# Reading an Antibody Interface on a DUF2642 Domain, One Replacement at a Time

The target is a DUF2642 domain-containing protein from the bacterium Priestia; the sequence used here may be only one domain of it. The binder is an antibody Fv, with a heavy chain variable domain (HC) and a light chain variable domain (LC).

The site is mostly strand and loop. Nonpolar target residues such as Ile30, Val71 and Ala72 sit among threonines, glycines and exposed backbone, with Tyr47 and Tyr49 on a glycine-rich loop. Every structure and every outcome below was computed from models and interface scores; nothing was measured in an experiment.

Residues are numbered sequentially along each chain, not by an antibody scheme.

Target sequence: MFESFLAAELTKHIGTPVEVAMSDGLVEGIITSVTGNLLTILQTVGYGYGTTTTPLTISIPAINFVTFSPVA

Starting design: VH: QVQLQQSGAELVKPGASVKLSCTPSGFSFTENYIQWVKQRPEQGLEWIGRIFPYAGNTKYDPKFQGKATITADTSSNTAYLQLSSLTSEDTAVYYCASTPLSYEGNYGMDYWGQGTTVTVSS VL: DIEMTQSPSSLGVSVGEKVTMSCKSSQNLLGNIGSRYYLAWYQQKPGQSPKLLIYWASTRHSGVPDRFTGTGSGTDFTLTISSVKAEDLAVYYCQQSYERPLTFGAGTKLELK

The two are predicted to dock like this:
Amino acid sequence: MFESFLAAELTKHIGTPVEVAMSDGLVEGIITSVTGNLLTILQTVGYGYGTTTTPLTISIPAINFVTFSPVA
Amino acid sequence: QVQLQQSGAELVKPGASVKLSCTPSGFSFTENYIQWVKQRPEQGLEWIGRIFPYAGNTKYDPKFQGKATITADTSSNTAYLQLSSLTSEDTAVYYCASTPLSYEGNYGMDYWGQGTTVTVSS
Amino acid sequence: DIEMTQSPSSLGVSVGEKVTMSCKSSQNLLGNIGSRYYLAWYQQKPGQSPKLLIYWASTRHSGVPDRFTGTGSGTDFTLTISSVKAEDLAVYYCQQSYERPLTFGAGTKLELK
Repeated sequence: MFESFLAAELTKHIGTPVEVAMSDGLVEGIITSVTGNLLTILQTVGYGYGTTTTPLTISIPAINFVTFSPVA
Repeated sequence: QVQLQQSGAELVKPGASVKLSCTPSGFSFTENYIQWVKQRPEQGLEWIGRIFPYAGNTKYDPKFQGKATITADTSSNTAYLQLSSLTSEDTAVYYCASTPLSYEGNYGMDYWGQGTTVTVSS
Repeated sequence: DIEMTQSPSSLGVSVGEKVTMSCKSSQNLLGNIGSRYYLAWYQQKPGQSPKLLIYWASTRHSGVPDRFTGTGSGTDFTLTISSVKAEDLAVYYCQQSYERPLTFGAGTKLELK
């Protein structure tokens, strides 16, 4: 099942930057947890050292695709 | 003012373990990566690993797996590097460093502690 | 692992001269988010910890003088000091953060003649 593969892959990337594409937009942040069908990220807002973060919970079935940073 | 305060120098015997500390200030501990780097004069700079304190998640260079254990205590805003089964190859300066979170990838290590010298006596 | 090769290993210069040093990676460092090259430069003066100069190949870290310029793309990167000052005597390291393990070059030592 696509959601099962995606949840497992997201779990491997806890602590790394991700872009998450959904029907209504793109969100960017750092993966913090995967529990069931829920992805939690620290959404990053701003530039450089003034960046603020906001926890955001995303339904994994609502994800169209993800892009993982190769770093961190 | 950003600062990473590291614990003092260690003189230890082969086979022992040591636990080094790194206490940052001037930025959010849980909203940064804390990295650990080993420096020996002839070996240069070697990345050991890092912790993401918000999630408690760690990553290591495979060659330090089994040698190094990185932890964090969010109640004291302190990261730790434990080195086990010490040998002369572990004699080095150990740095902690911070990396701010960024969706565009790592900035590198933007602030560094003063370093902790570990000397393994024979 | 990505191998980072710096040249020259040491470099003698006079105050006021332009200095250029090279860093080459064994793989392209272009990230898949934000089109950034994940390459940083550090300065380490004798007896001190490293200090971040440049990140993303060409972006100066806060407080770094504009005489320090990072350029390059792909696998080939350059740090330039437009007019060397005495306080620039240090070892300069490049470092990739494209993939784990993060790796450093062996350094370029800058010395005054």

The starting design is the first working design. A mutant that ranks higher replaces it, and its replacements carry forward.

## HC E31D + Y54F

Q: In CDR-H1, Glu31 hydrogen-bonds to and packs against target Thr53. In CDR-H2, Tyr54 packs on target Thr32 and Leu42. What happens if the acid gets shorter and the tyrosine loses its hydroxyl?

A: Predicted binding is essentially unchanged, so the working design stays. Asp31 and Phe54 keep the same contacts. The likely reason is that charge survives at one position and the aromatic ring at the other.

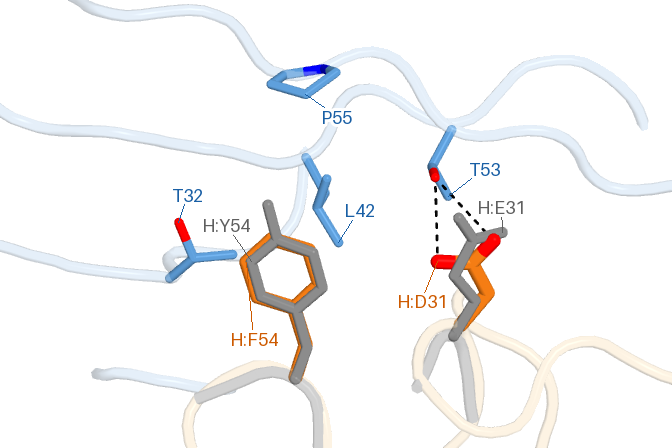
HC E31D and Y54F near target Thr32, Leu42, Thr53 and Pro55, with old side chains gray, new ones orange and target residues blue. In every panel, a dashed line is a polar contact in that particular model; only those that persist from model to model count as bonds in the text.

## HC P100R + Y103L

Q: Both residues are in CDR-H3, where Pro100 packs on target Tyr49 and Tyr103 on target Glu28. Can arginine and leucine take over?

A: This mutant scores far below the working design, which is kept. The model no longer places the binder reliably, so new contacts can't be read. Arginine brings charge and bulk to a spot held by a small nonpolar residue, which may hurt, but the pair can't be separated.

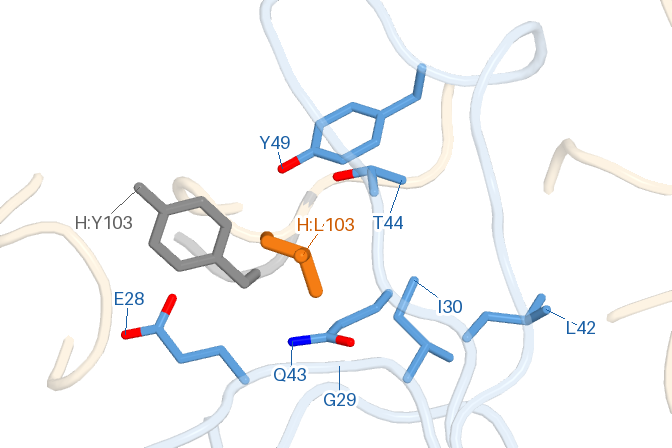
HC Y103L near target Glu28, Gly29, Ile30, Leu42, Gln43, Thr44 and Tyr49.

## HC F52S + Y107F

Q: Phe52 in CDR-H2 lies against target Gly15, Ile30 and Thr32. Tyr107 in CDR-H3 packs on target Gly48 and hydrogen-bonds to its backbone. What if Phe52 becomes a small serine and Tyr107 loses its hydroxyl?

A: Computed binding goes down by a large margin, and neither replacement is kept. Again the pose is too uncertain to interpret. Serine has no ring to cover the nonpolar patch, a plausible cause, though Y107F could contribute.

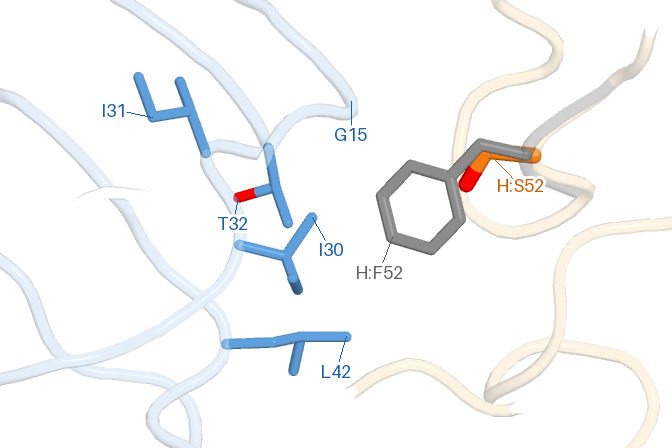
HC F52S, laid onto the earlier design's pose, near target Gly15, Ile30, Ile31, Thr32 and Leu42.

## HC N57D

Q: Asn57 in CDR-H2 packs on target Ile14 and hydrogen-bonds to its backbone. Does an acid of nearly the same size do as well?

A: The mutant ranks higher, and N57D joins the working design. Asp57 still packs on target Ile14, but the hydrogen bond is gone, so the contacts don't explain the gain. Attraction between the new negative charge and target Lys12 in the same region is possible, but no direct contact supports it.

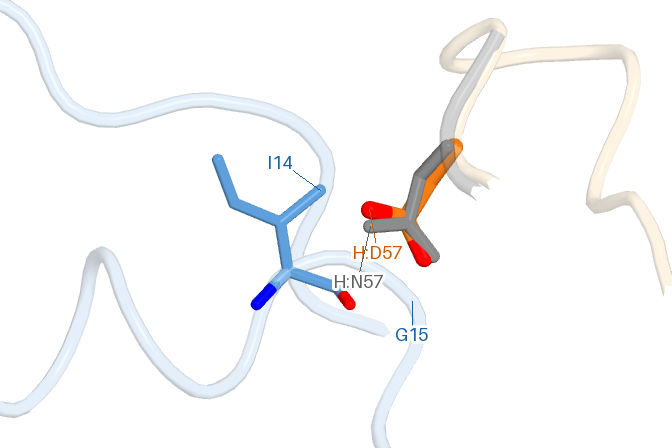
HC N57D near target Ile14 and Gly15.

## HC K59R + P100L

Q: Lys59 in CDR-H2 hydrogen-bonds to the backbone of target Ile14, while Pro100 still packs on target Tyr49. Do a different positive residue and a larger nonpolar one change anything?

A: Predicted affinity holds level, and the working design stands. Arg59 only grazes target Lys12 and Ile14, while Leu100 packs on target Gly48 and Tyr49. HC Tyr103 gains contacts with target Val18, Glu19 and Thr67, but Tyr107 loses its hydrogen bond to target Gly48. These gains and losses may simply offset one another.

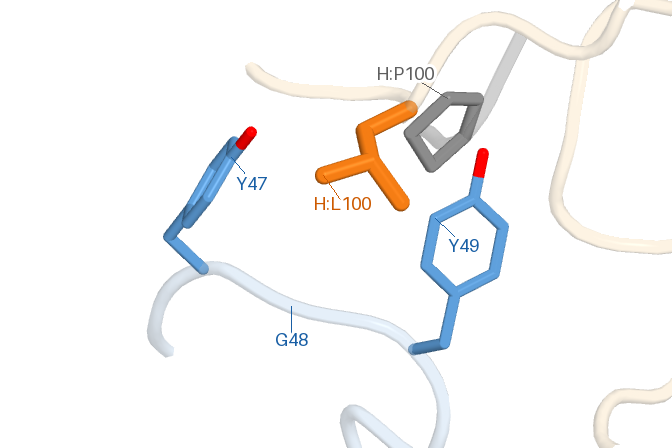
HC P100L near target Tyr47, Gly48 and Tyr49.

## HC R50K + LC R100K

Q: Arg50 in CDR-H2 and LC Arg100 in CDR-L3 each hydrogen-bond to the backbone of target Ala72. Is lysine, also positively charged, an adequate stand-in?

A: No: the mutant ranks lower, and both arginines remain. Lys50 keeps the hydrogen bond and packs on target Ala72, whereas LC Lys100 only packs there. HC Tyr33 also loses its packing on Ala72. Charge alone apparently doesn't replace arginine's larger polar group, but the two positions can't be told apart.

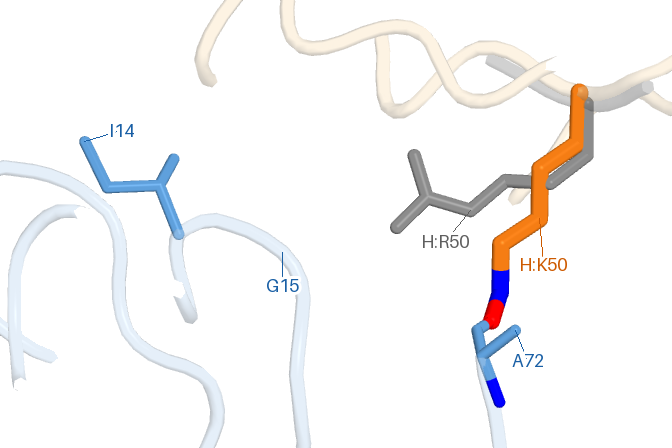
HC R50K near target Ile14, Gly15 and Ala72.

## HC F29I + LC R100F

Q: Phe29 in CDR-H1 has no steady contact with the target, while LC Arg100 hydrogen-bonds to the backbone of target Ala72. What if the first becomes isoleucine and the second an aromatic ring?

A: Predicted binding is improved, and both replacements carry forward. LC Phe100 packs on target Val71 and Ala72, and HC Arg50 now packs on Ala72 too. HC Glu31 loses its hydrogen bond to target Thr53. A nonpolar ring plausibly suits two nonpolar neighbors, though Ile29, still without steady contact, may also play a part.

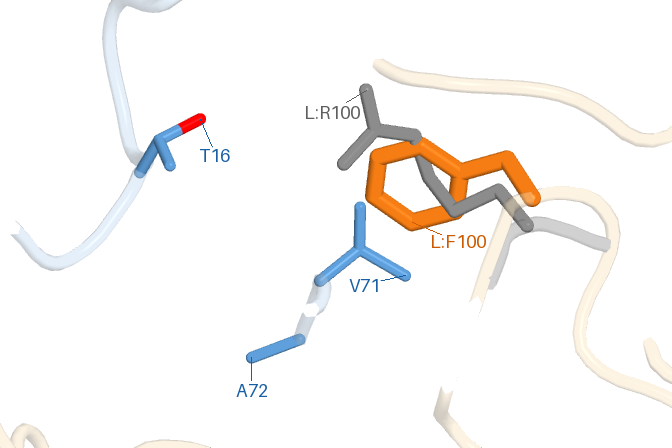
LC R100F near target Thr16, Val71 and Ala72.

## HC R50V + LC I33V

Q: Arg50 hydrogen-bonds to the backbone of target Ala72 and packs on it. LC Ile33 in CDR-L1 packs on target Glu19, Thr67 and Ser69. Can valine serve at both?

A: Computed binding drops sharply, so the working design is unchanged. No trustworthy pose remains to show new contacts. Valine's side chain can't form the hydrogen bond arginine made, a likely part of the loss, but the smaller LC side chain isn't ruled out.

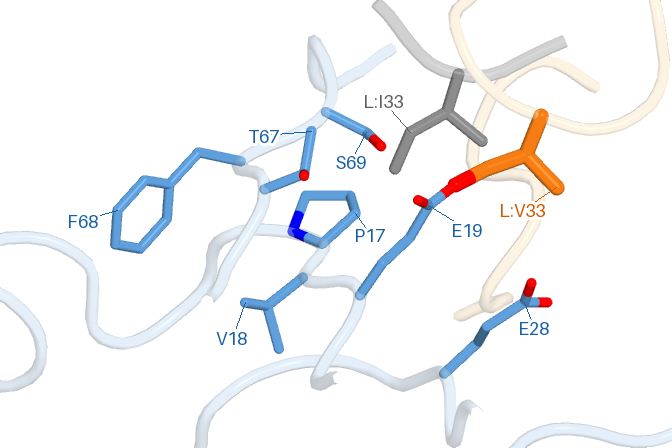
LC I33V near target Pro17, Val18, Glu19, Glu28, Thr67, Phe68 and Ser69.

## HC F52L + L101F

Q: Phe52 covers target Gly15, Ile30 and Thr32, and Leu101 in CDR-H3 packs on target Ile30. What if the aromatic ring moves from one position to the other?

A: The mutant scores below the working design and is set aside. Phe101 reaches target Ile30, Leu42 and Thr53, but Leu52 keeps only Gly15. New contacts at 101 don't make up the deficit, perhaps because leucine lacks the flat ring that covered more of the patch.

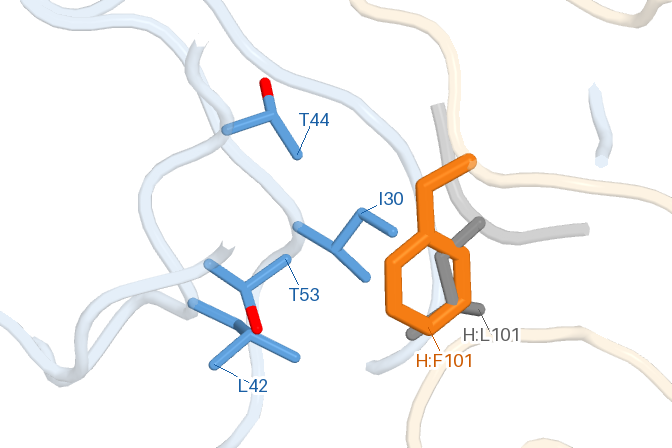
HC L101F near target Ile30, Leu42, Thr44 and Thr53.

## HC N32G + Y107G

Q: Asn32 in CDR-H1 makes no steady target contact, but Tyr107 packs on target Gly48 and hydrogen-bonds to its backbone. What follows when both become glycine?

A: Predicted affinity increases, and both glycines stay. Gly107 hydrogen-bonds through its own backbone to target Tyr47. Elsewhere on the HC, Phe27 packs on target Tyr49, Ser98 hydrogen-bonds to Tyr49, and Glu31 hydrogen-bonds to the backbone of target Gly50. Removing bulk may let the loops settle closer, but the two replacements came together.

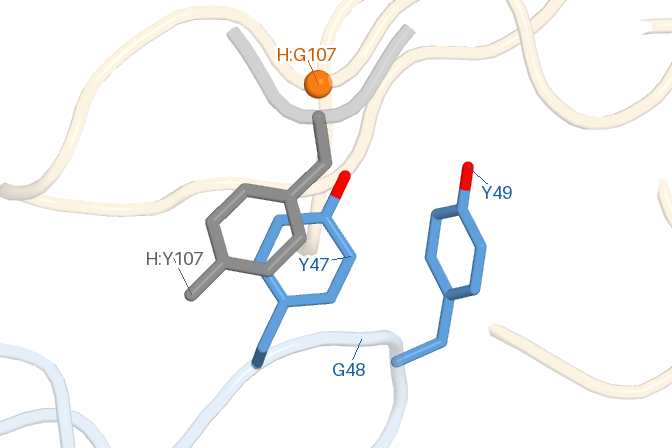
HC Y107G near target Tyr47, Gly48 and Tyr49.

## HC F52Y

Q: Phe52 still packs on target Gly15, Ile30 and Thr32. Does adding just a hydroxyl to its ring help?

A: This mutant ranks far lower, and Phe52 is retained. Tyr52 hydrogen-bonds to target Thr32 but no longer packs on it, and HC Gly107 loses its hydrogen bond to target Tyr47. As the only replacement, it puts the loss on this position: the added polar group seems poorly suited to a mostly nonpolar contact.

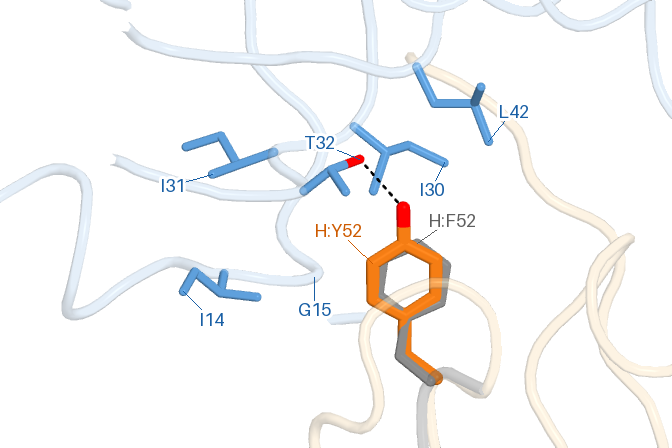
HC F52Y near target Ile14, Gly15, Ile30, Ile31, Thr32 and Leu42.

## HC E31M + Y33Q

Q: Glu31 now hydrogen-bonds to the backbone of target Gly50. Tyr33, also in CDR-H1, hydrogen-bonds to the backbone of target Gly15 and packs on Gly15 and Ala72. What if the acid turns nonpolar and the ring becomes a polar chain?

A: Predicted binding is reduced, and the working design holds. Met31 makes only glancing contacts. Gln33 keeps the hydrogen bond but not the packing, and HC Arg50 loses its hydrogen bond to target Ala72. Losing a charge and a ring together is a plausible cause, with the shares unknown.

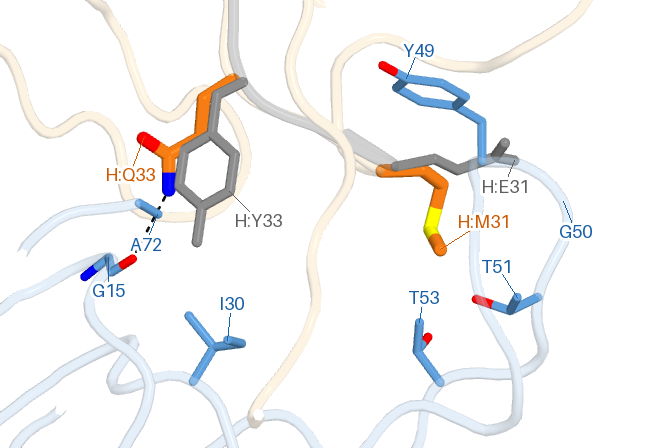
HC E31M and Y33Q near target Gly15, Ile30, Tyr49, Gly50, Thr51, Thr53 and Ala72.

## HC T99I + Y103N

Q: In CDR-H3, Thr99 lightly touches target Tyr49 and Tyr103 packs on target Glu28 and Gly29. What do a nonpolar residue and a smaller polar one offer?

A: The mutant scores above the working design and takes its place. Asn103 packs on target Glu28 and Thr44, and hydrogen-bonds to Thr44 through both its backbone and its side chain. Ile99 still makes only light contact. A polar side chain plausibly suits Thr44, although T99I may share the credit.

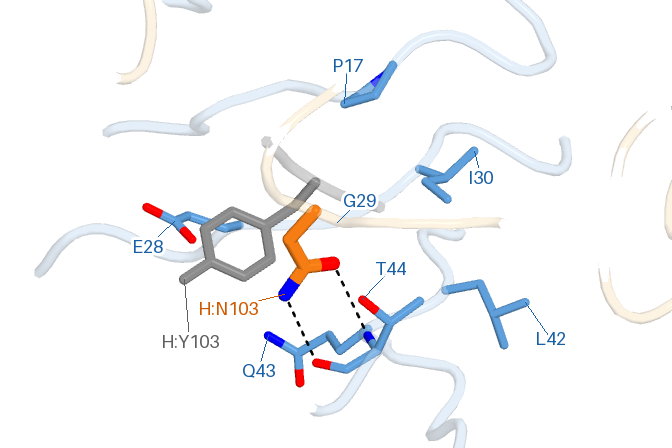
HC Y103N near target Pro17, Glu28, Gly29, Ile30, Leu42, Gln43 and Thr44.

## HC Y33I + A55L

Q: Tyr33 hydrogen-bonds to the backbone of target Gly15 and packs on Gly15 and Ala72, while Ala55 in CDR-H2 packs on target Thr32. Would larger nonpolar bulk at 55 and a nonaromatic residue at 33 work?

A: Computed binding goes down steeply, and neither is adopted. Ile33 packs only on Ala72, and Leu55 still packs on Thr32. HC Arg50 loses its hydrogen bonds to the backbones of target Ile14 and Ala72. Isoleucine can't replace tyrosine's hydrogen bond, one likely factor; added bulk at 55 may be another.

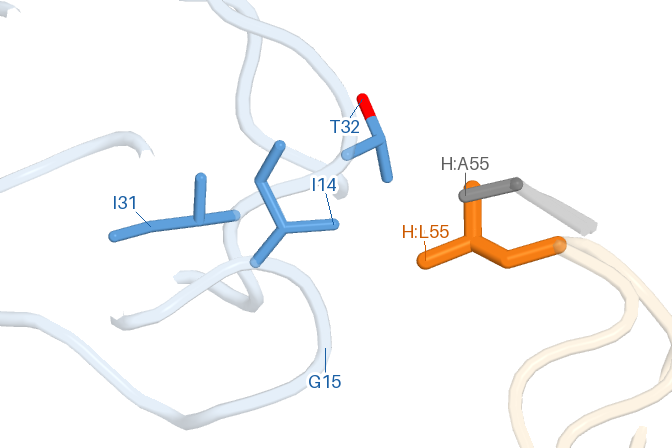
HC A55L near target Ile14, Gly15, Ile31 and Thr32.

## HC F27L + LC E99W

Q: Phe27 in CDR-H1 packs on target Tyr49, and LC Glu99 in CDR-L3 just touches target Val71. Can leucine replace one ring while tryptophan adds another?

A: The mutant ranks far below the working design, which remains as it was. Leu27 has no steady target contact, and LC Trp99 touches Val71 no more firmly than glutamate did. HC Glu31 also loses its hydrogen bond to target Gly50. Losing the ring beside Tyr49 is a reasonable suspect, but the pair leaves doubt.

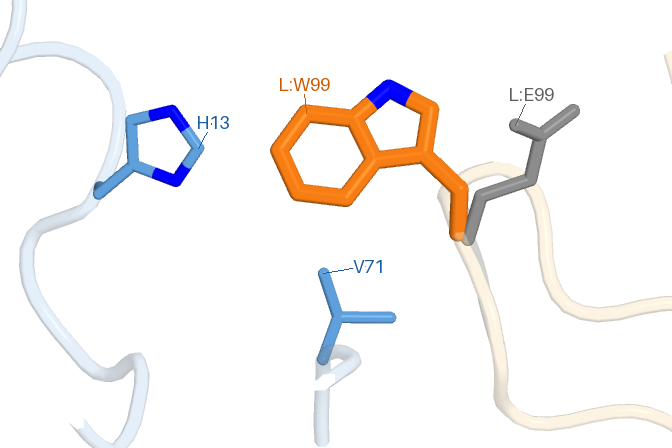
LC E99W near target His13 and Val71.

## HC G105I

Q: Gly105 in CDR-H3 only brushes target Pro17, Tyr47 and Ser69. Could a nonpolar side chain turn that into firmer contact?

A: It does, yet predicted affinity decreases greatly, and Gly105 stays. Ile105 packs on target Pro17 and Ser69, but HC Arg50 loses its hydrogen bonds to target Ile14 and Ala72. The added bulk probably shifts the fit of the binder, costing more than it brings.

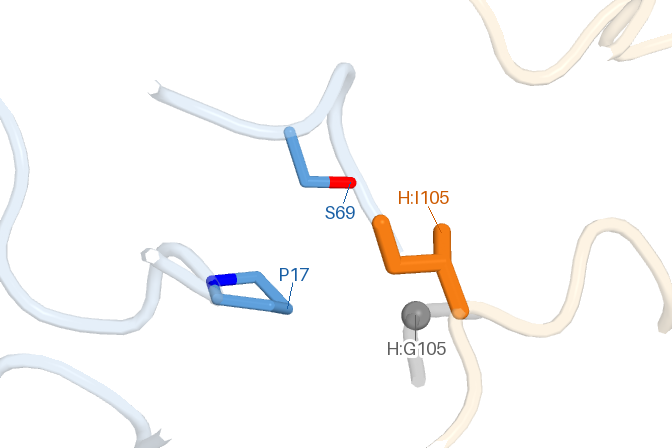
HC G105I near target Pro17 and Ser69.

## The best design overall

The best design is the one that took over with T99I + Y103N. It carries HC F29I, N32G, N57D, T99I, Y103N and Y107G, plus LC R100F, and ranks far above the starting design.

Best design: VH: QVQLQQSGAELVKPGASVKLSCTPSGFSITEGYIQWVKQRPEQGLEWIGRIFPYAGDTKYDPKFQGKATITADTSSNTAYLQLSSLTSEDTAVYYCASIPLSNEGNGGMDYWGQGTTVTVSS VL: DIEMTQSPSSLGVSVGEKVTMSCKSSQNLLGNIGSRYYLAWYQQKPGQSPKLLIYWASTRHSGVPDRFTGTGSGTDFTLTISSVKAEDLAVYYCQQSYEFPLTFGAGTKLELK

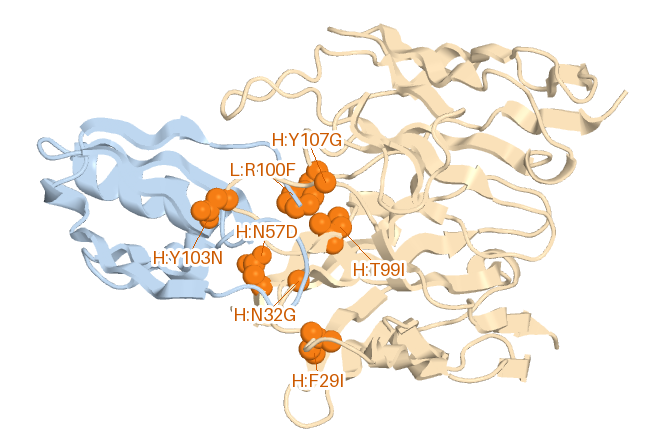
The whole final complex, with the target pale blue, the binder pale orange and the side chains that differ from the start shown as orange spheres.

## What this target wants from a binder

The predictions favor a nonpolar aromatic ring at HC 52, over target Gly15, Ile30 and Thr32. Serine, leucine and tyrosine all fall short there, and tyrosine does so alone. HC 50 favors arginine, which reaches the backbones of target Ile14 and Ala72. HC 33 favors tyrosine, which combines a ring with a hydrogen bond to Gly15. The evidence at 50 and 33 comes only from paired replacements, as does the case for phenylalanine at HC 27, beside target Tyr49.

At HC 57, aspartate is favored over asparagine on its own evidence, though the cause is unclear. At LC 100, an aromatic ring against target Val71 and Ala72 looks better than a positive charge. At HC 103, a small polar residue that can hydrogen-bond to target Thr44 looks promising. Both of those gains came with a partner replacement.

Some positions are forgiving: HC 54 accepts phenylalanine, HC 31 accepts aspartate, and HC 100 accepts leucine, each without a predicted penalty.

What to avoid is bulk at HC 105, where glycine fits, and probably at HC 55. Glycine at HC 107 also appears in the best design. The broader lesson is that a new contact isn't automatically a gain: F52Y and G105I each add one, yet both lose contacts elsewhere and rank far lower.